# Mutations in a minibinder against human T cell receptor alpha variable 9-2

## The starting design

The starting design was an 88-residue minibinder, built of helices and strands and modelled against human T cell receptor alpha variable 9-2.

Target sequence: DSVTQMEGPVTLSEEAFLTINCTYTATGYPSLFWYVQYPGEGLQLLLKATKADDKGSNKGFEATYRKETTSFHLEKGSVQVSDSAVYFCALS

Starting binder sequence: SEEELLEALSSSAMTMIMEFKKGDAMFRVSFRSNGDGTYTITEIVAENISEDDPIYKRFMKALSKAPKKMSLKQPLKLFNKLLKVLNQ

Co-folded model of the target and the binder:
């Protein structure tokens, strides 16, 4: 067994989905950003979205600016060992 | 520059997540930003691994020794330590 607070935690195939949640609180319409830092590397911008309903994408990752839920969840459908990293969600 | 990015991130980051994948197993450590360049652990998730597994035990033991509140540079140190534990 395992300790988890997420639904559908088990993926037994080569297809592994990554969803990293991000919600925000802001007045107005901030730009939203995901940054990543891989082992031994510097911080880099992964993707961004500047207005509601924009979708950012890069390196197989996607995130959609959802004003209705104030969210910018990061998704990737084919997660690899090399995706092990530190991820940061930010606004401006 | 990287220094400018780190400074901007210290004031604008809302959430930090450490993601680890080892074979089919996944570990995720989630942090909230405290707004002052520090982060506090909010959630620890492990998937596709038994808590009886030596890897699980080593990962959780190493994580239990980490400060619950840490500056931006401490997350990198912790990430690298946990990654090494997973690769033992």
């Amino acid at each position: 067994d395992s300790v988890t607070q997420m639904e559908g935690p088990v993926t037994l195939s080569e297809e592994a989905f990554l969803t990293i949640n991000c919600t925000y609180t802001a007045t107005g319409y901030p730009s939203l950003f995901w940054y990543v830092q891989y082992p031994g590397e510097g911080l880099q911008l992964l993707l961004k979205a500047t207005k509601a309903d924009d979708k950012g994408s890069n390196k197989g990752f996607e995130a959609t600016y959802r004003k209705e839920t104030t969210s910018f969840h990061l998704e990737k459908g084919s997660v690899q060992v090399s995706d092990s990293a530190v991820y940061f969600c930010a606004l401006s | 520059s990287e220094e400018e990015l780190l400074e901007a991130l210290s004031s604008s980051a809302m959430t930090m997540i450490m993601e680890f994948k080892k074979g089919d197993a996944m570990f995720r450590v989630s942090f909230r930003s405290n707004g002052d360049g520090t982060y506090t652990i909010t959630e620890i998730v492990a998937e596709n691994i038994s808590e009886d597994d030596p890897i699980y035990k080593r990962f959780m033991k190493a994580l239990s020794k980490a400060p619950k509140k840490m500056s931006l540079k401490q997350p990198l140190k912790l990430f690298n330590k946990l990654l090494k534990v997973l690769n033992q």

Nothing was measured experimentally; all structures and binding effects were computational predictions.

The binder's first strand ran alongside a target strand, making backbone hydrogen bonds with target Ala85, Tyr87 and Cys89. Side chains alternate between the faces of a strand, so binder Met16 and Met18 lay against target Val86, while binder Ile17 and Glu19 reached target Ile20 and Leu18, respectively. The binder's first helix covered target Tyr35, Leu43 and Phe88, and its third helix rested on target Gln37, Pro39 and Ser84 through Val86.

A script chose the mutations. Each step modified the parent sequence, meaning the best design so far, and was judged against it.

## Step 1: Phenylalanine 79 to tyrosine

Changing binder phenylalanine 79 to tyrosine was predicted to impair binding severely. Phe79, in the third helix, had rested on target Pro39, Ser84, Ala85 and Val86. The tyrosine variant could not be placed reliably, so its contacts were unknown. Burying a hydroxyl without a hydrogen-bond partner is costly, which may have been the difficulty here. Phe79 was retained.

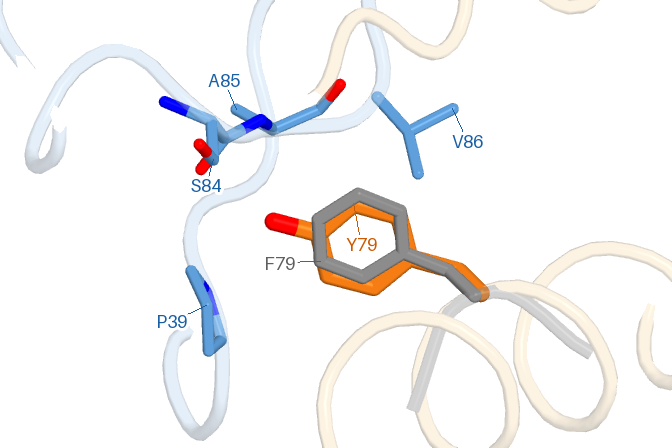
Phenylalanine 79 to tyrosine, overlaid on the parent pose, with the old side chain gray, the new one orange and target Pro39, Ser84, Ala85 and Val86 blue. Each close-up shows one of several predicted models, with close polar atoms joined by dashes; some don't hold up in repeat predictions, and the text doesn't count them.

## Step 2: Serine 12 to alanine

Mutating binder serine 12 to alanine produced far looser predicted binding than the parent sequence showed. Ser12, in the first helix, had only grazed target Ala90 and Leu91, yet the variant had no dependable binding pose. Such light contacts did not explain the loss, and the serine stayed.

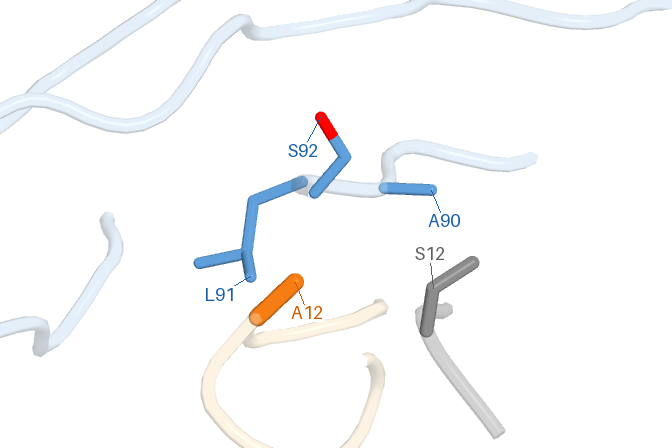
Serine 12 to alanine, overlaid on the parent pose beside target Ala90, Leu91 and Ser92.

## Step 3: Leucine 76 to methionine

By the model's reckoning, the leucine 76 to methionine variant was a stronger binder than the parent sequence. Leu76, in the binder's third helix, had touched target Gln37. Methionine kept that contact and added target Val86, and the binder shifted on the target. Its longer, unbranched side chain probably reached nonpolar surface that leucine could not, although the shift may also have contributed. Met76 was carried forward.

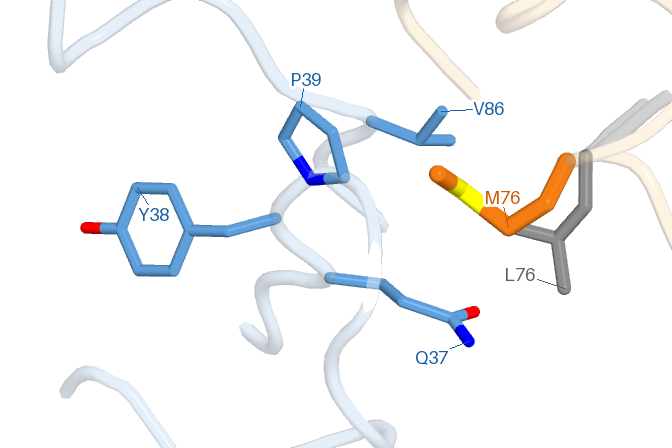
Leucine 76 to methionine, with target Gln37, Tyr38, Pro39 and Val86.

## Step 4: Alanine 13 to proline

Changing alanine 13 to proline rendered the binder much less potent in the prediction. Ala13 sat in the loop just before the binder's first strand, brushing target Cys89 and Ala90; with proline, no trustworthy pose emerged. Proline restricts the backbone and lacks an amide hydrogen, so it may have distorted the entry into the paired strand. The mutation was discarded.

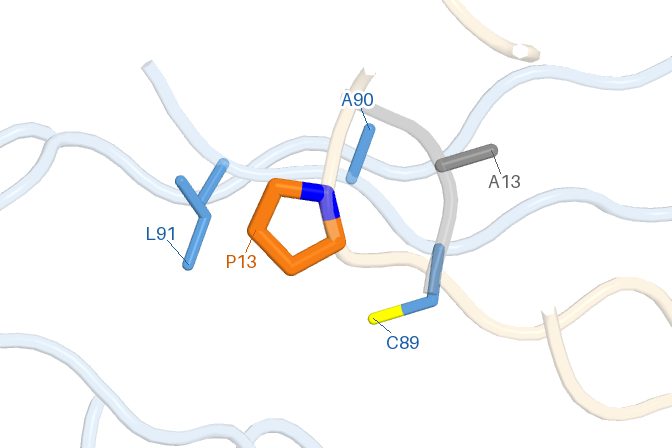
Alanine 13 to proline, overlaid on the parent pose near target Cys89, Ala90 and Leu91.

## Step 5: Glutamate 19 to phenylalanine

With glutamate 19 changed to phenylalanine, the binder was expected to bind more strongly. Like glutamate, the new first-strand residue contacted target Leu18 and Tyr87 and made a backbone hydrogen bond with target Ala85. The ring also reached target Val79 and Asp83, and binder Arg28 settled against target Leu18. A hydrophobic ring presumably suited this largely nonpolar patch better than a carboxylate did. Phe19 joined the parent sequence.

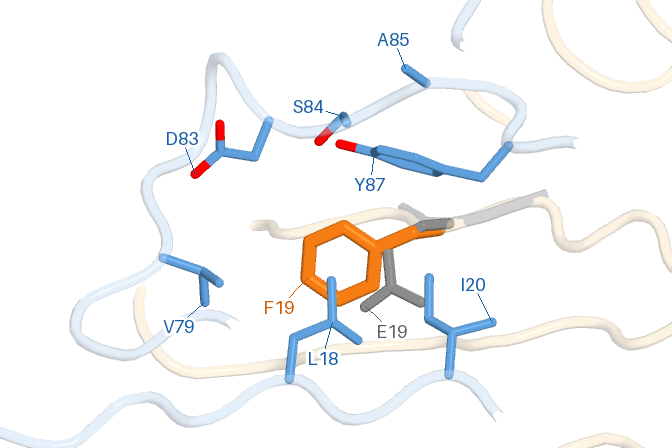
Glutamate 19 to phenylalanine, among target Leu18, Val79, Asp83 and Tyr87.

## Step 6: Phenylalanine 19 to leucine

Mutating phenylalanine 19 to leucine left the binder's predicted hold about as it was. Leucine kept the ring's contacts except that with target Val79, which binder Met26 now touched. Binder Ile44 also gained a backbone hydrogen bond with target Pro9 and a contact with target Val10. Aromaticity thus seemed dispensable, though these new contacts may have offset a loss. Phe19 remained.

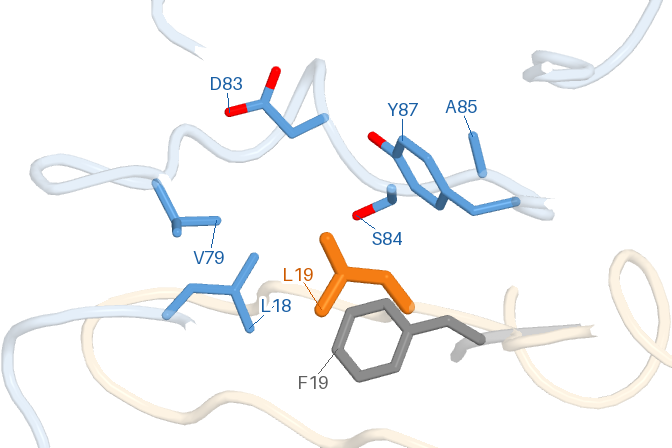
Phenylalanine 19 to leucine, with target Leu18, Val79, Asp83 and Tyr87.

## Step 7: Methionine 16 to glycine and leucine 72 to phenylalanine

Together, binder methionine 16 to glycine and leucine 72 to phenylalanine gave a predicted improvement. Met16 had lain against target Val86 and Phe88, whereas glycine only skimmed target Tyr87 and Phe88. In a binder loop, Leu72 had touched target Phe88, but its replacement made no lasting target contact.

Elsewhere, binder Glu2 gained a contact with target Gly42 and a hydrogen bond to the backbone of target Leu43, and binder Thr15 met target Cys22. Binder Ile17 and Arg28 lost their packing against target Trp34 and Leu18, respectively. Removing bulk at position 16 may have let the binder seat differently, but neither mutation was tested alone. Both were carried forward.

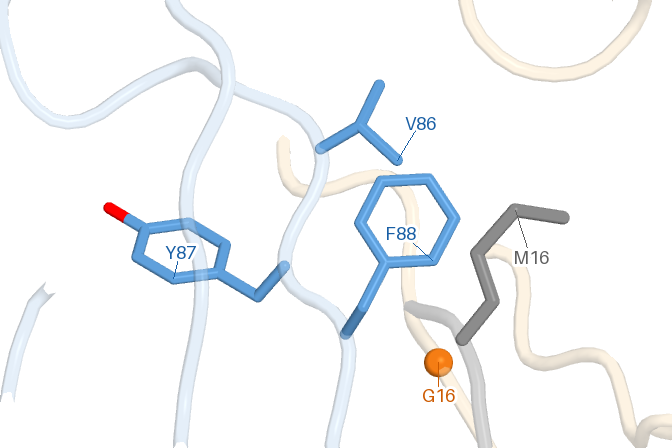
Methionine 16 to glycine, opposite target Val86, Tyr87 and Phe88.

## Step 8: Isoleucine 17 to leucine

Changing binder isoleucine 17 to leucine produced roughly equivalent predicted binding. Leucine still touched target Ile20 and kept the backbone hydrogen bond with target Tyr87, but no longer packed against that tyrosine. Either hydrophobic isomer apparently served at this strand position. The parent sequence kept Ile17.

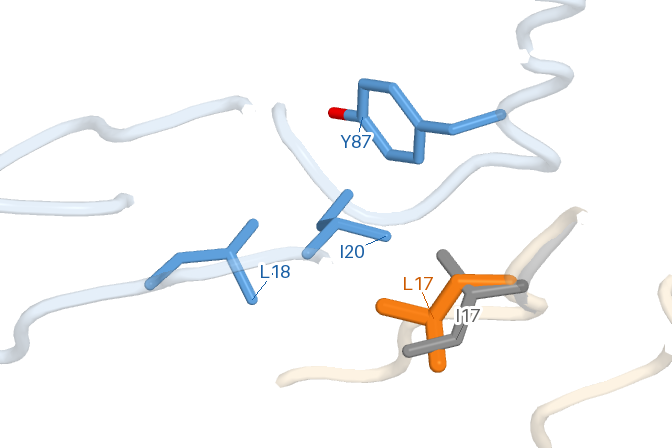
Isoleucine 17 to leucine, with target Leu18, Ile20 and Tyr87.

## Step 9: Arginine 28 to glutamine

As modelled, the arginine 28 to glutamine variant was about as good a binder as the parent sequence. From the binder's second strand, Arg28 had hydrogen-bonded to the backbone of target Phe17 and Thr19; glutamine merely brushed target Leu18 and Thr19. Those bonds may have offered little net gain, as often happens where water competes for the same groups. Arg28 stayed.

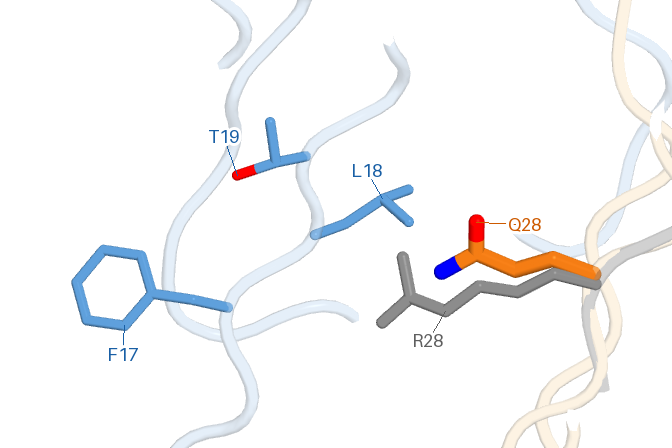
Arginine 28 to glutamine, beside target Phe17, Leu18 and Thr19.

## Step 10: Glycine 16 to phenylalanine and methionine 76 to threonine

Combining glycine 16 to phenylalanine with methionine 76 to threonine was predicted to render the binder less potent. Phe16 packed against target Val86 and Phe88, while Thr76 exchanged methionine's packing against target Gln37, Pro39 and Val86 for a hydrogen bond to that glutamine.

Binder Ile17 traded packing against target Tyr87 for target Trp34, binder Arg28 traded its bond to target Thr19 for contact with target Leu18, and binder Phe72 reached target Phe88. Crowding at position 16, lost nonpolar contact at position 76, or both could have outweighed the gains. Neither mutation was kept.

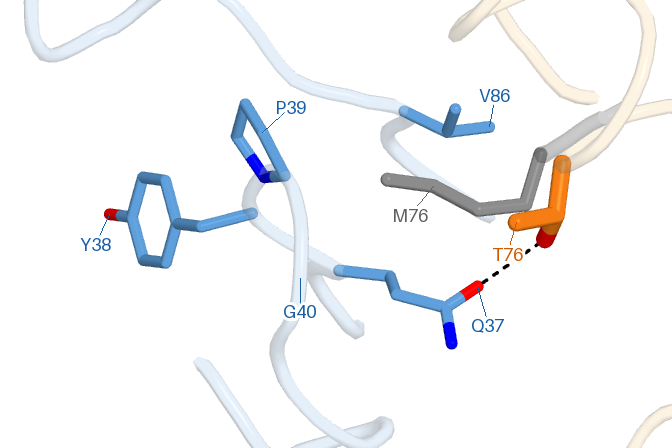
Methionine 76 to threonine, with target Gln37, Pro39 and Val86.

## Step 11: Methionine 14 to isoleucine

With methionine 14 changed to isoleucine, the binder was expected to bind about as strongly as before. At this first-strand position, both residues touched target Tyr24, Ala90 and Leu91 and made a backbone hydrogen bond with target Cys89. Isoleucine packed against target Cys22 in place of Cys89, apparently an even exchange of nonpolar surface. Met14 was retained.

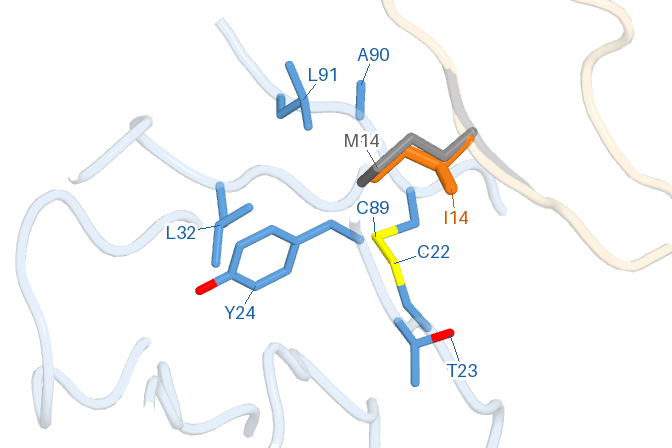
Methionine 14 to isoleucine, among target Cys22, Tyr24, Cys89, Ala90 and Leu91.

## Step 12: Glutamate 2 to serine

Mutating glutamate 2 to serine left the binder's computed hold essentially unchanged. Serine, in the first helix, preserved the hydrogen bond to the backbone of target Leu43, but lost the bond to target Gln37 and the contact with target Gly42. Binder Leu6 now touched target Gln37, perhaps compensating. Glu2 stayed.

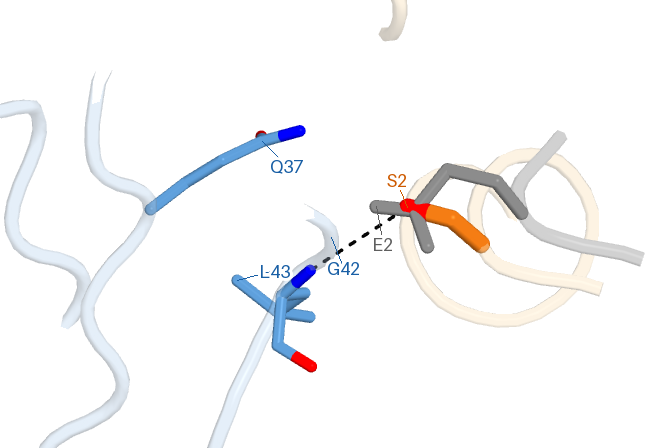
Glutamate 2 to serine, near target Gln37, Gly42 and Leu43.

## Step 13: Leucine 9 to glycine and phenylalanine 79 to aspartate

Binder leucine 9 to glycine, paired with phenylalanine 79 to aspartate, brought a large predicted impairment. Leu9 had covered target Tyr35, Leu43 and Phe88, whereas glycine scarcely reached the tyrosine. Of the phenylalanine's partners, Asp79 kept only target Val86. Binder Glu2 also lost its contacts with target Gln37, Gly42 and Leu43.

Glycine removes packing and tends to destabilize helices, and aspartate put a charge against nonpolar surface. Either could have hurt, and their shares could not be separated. Both were discarded.

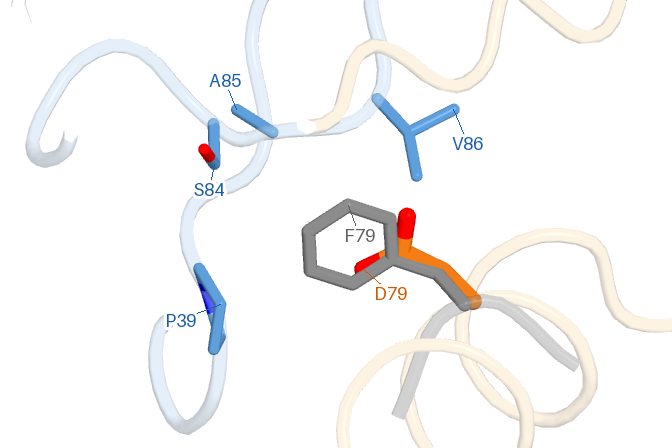
Phenylalanine 79 to aspartate, with target Pro39, Ser84, Ala85 and Val86.

## Step 14: Phenylalanine 19 to arginine

Changing binder phenylalanine 19 to arginine produced far looser predicted binding. Arginine kept the contacts with target Leu18 and Tyr87 and the backbone bond with target Ala85, but lost target Val79 and Asp83. Binder Arg28 also lost its bond to target Thr19. No salt bridge to the nearby aspartate appeared, so the charge probably went uncompensated in nonpolar surroundings. Phe19 was retained.

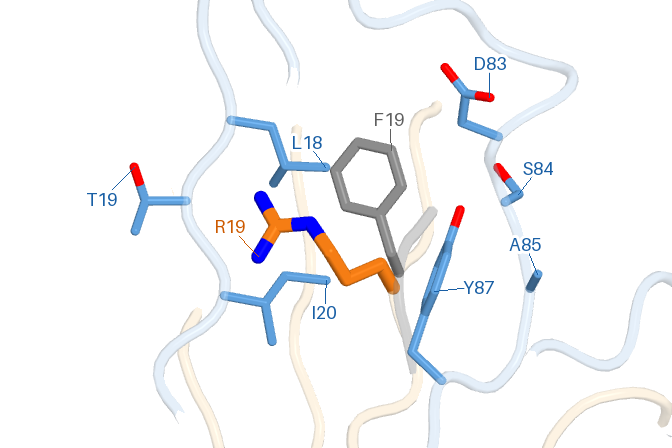
Phenylalanine 19 to arginine, with target Leu18, Asp83, Ala85 and Tyr87.

## Step 15: Phenylalanine 19 to glutamate

By the model's estimate, the phenylalanine 19 to glutamate variant was a far weaker binder than the parent sequence. Restoring the starting residue preserved the interactions with target Leu18, Ala85 and Tyr87 but gave up target Val79 and Asp83. Binder Glu2 lost its bond to target Leu43, and binder Met76 left target Pro39. Both charges had now fared poorly where leucine was tolerated, suggesting that hydrophobicity was what mattered. The mutation was dropped.

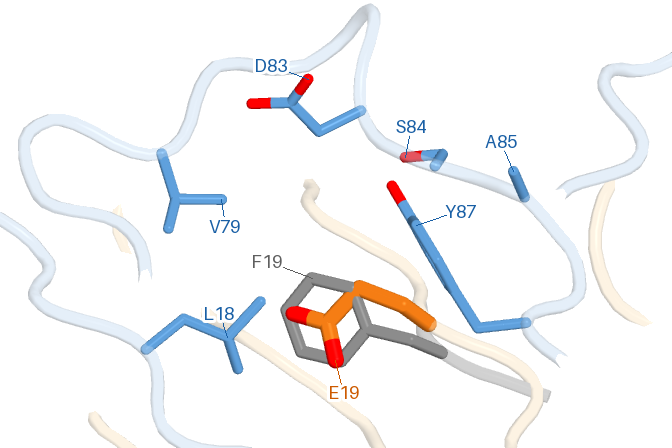
Phenylalanine 19 to glutamate, with target Leu18, Val79, Asp83 and Tyr87.

## Step 16: Phenylalanine 20 to methionine

Changing phenylalanine 20 to methionine left the binder about equally potent in the prediction. Both residues made only glancing contact with target Ser84. Although next to Phe19 in the binder's strand, this position seemed to contribute little directly to the interface. Phe20 stayed.

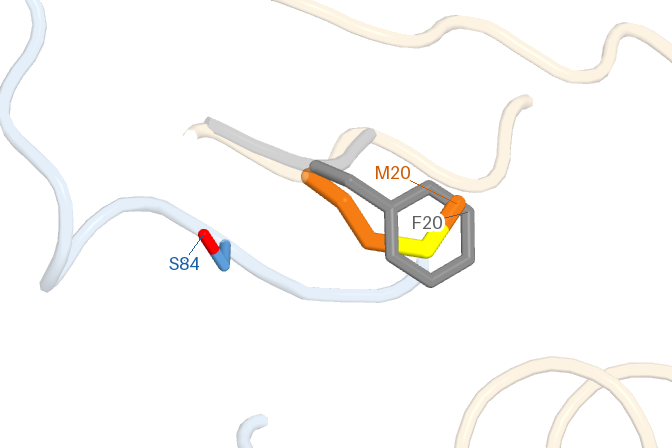
Phenylalanine 20 to methionine, beside target Ser84.

## Step 17: Leucine 5 to valine and glycine 16 to histidine

With leucine 5 changed to valine and glycine 16 to histidine, the binder was expected to bind less strongly. Val5, in the first helix, packed against target Leu43, which leucine had only grazed in the parent sequence. His16 replaced glycine's light contacts with packing against target Val86 and Phe88.

However, binder Ser12 lost a backbone hydrogen bond with target Leu91, binder Ile17 its packing against target Tyr87, and binder Arg28 its bond to target Thr19. The latter two losses had also accompanied Phe16, suggesting that bulk at position 16 disturbed the surrounding fit, although a second mutation was present each time. Neither change was kept.

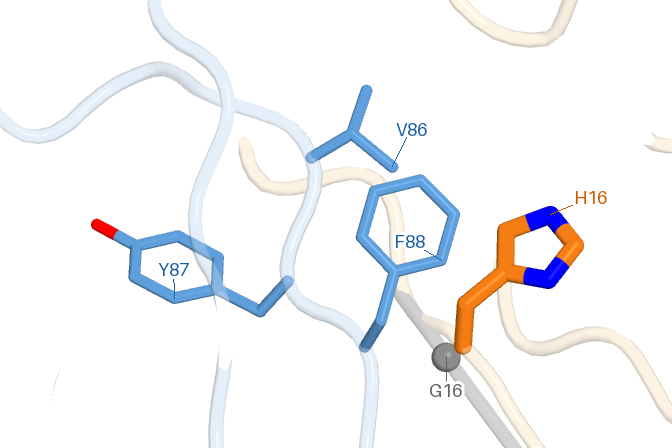
Glycine 16 to histidine, opposite target Val86, Tyr87 and Phe88.

## The final design

The best design was the one formed in step 7, and its predicted binding was far better than that of the start. It carried methionine 16 to glycine, glutamate 19 to phenylalanine, leucine 72 to phenylalanine and leucine 76 to methionine, and its interface was modelled with confidence.

Final binder sequence: SEEELLEALSSSAMTGIMFFKKGDAMFRVSFRSNGDGTYTITEIVAENISEDDPIYKRFMKALSKAPKKMSFKQPMKLFNKLLKVLNQ

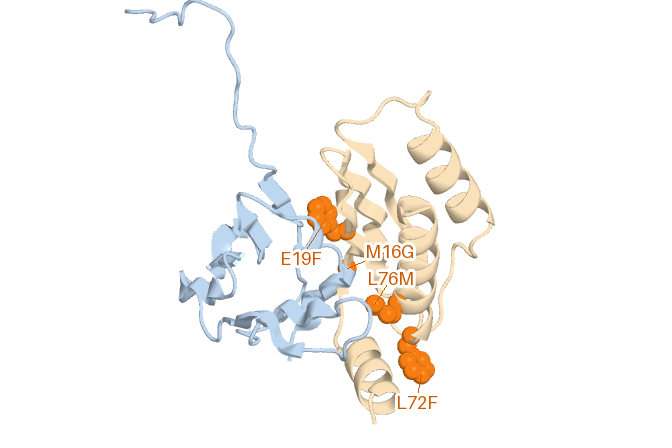
The final complex, with the target pale blue, the binder pale orange and the side chains that differ from the start as orange spheres.

## What this target wants from a binder

The predictions favored a binder strand paired with the backbone of target Ala85, Tyr87 and Cys89 and furnished with hydrophobic side chains. Binder position 19 did best with phenylalanine or leucine against target Leu18 and Tyr87. Binder position 14 accepted methionine or isoleucine, and position 17 isoleucine or leucine. Designs with glycine at binder position 16 were preferred, though that evidence came entirely from paired mutations.

Around the strand, the predictions favored nonpolar helix faces: binder Met76 and Phe79 over target Pro39 and Val86, and probably binder Leu9 against target Tyr35, Leu43 and Phe88. Binder positions 2, 20 and 28 each tolerated the one replacement tried.

In the binder, the predictions argued against a charge at position 19, tyrosine at 79, proline at 13 and alanine at 12, and against removing the hydrophobic side chains at 9 and 79 together. They also suggested caution with bulk at position 16, where added local packing did not come with stronger predicted binding.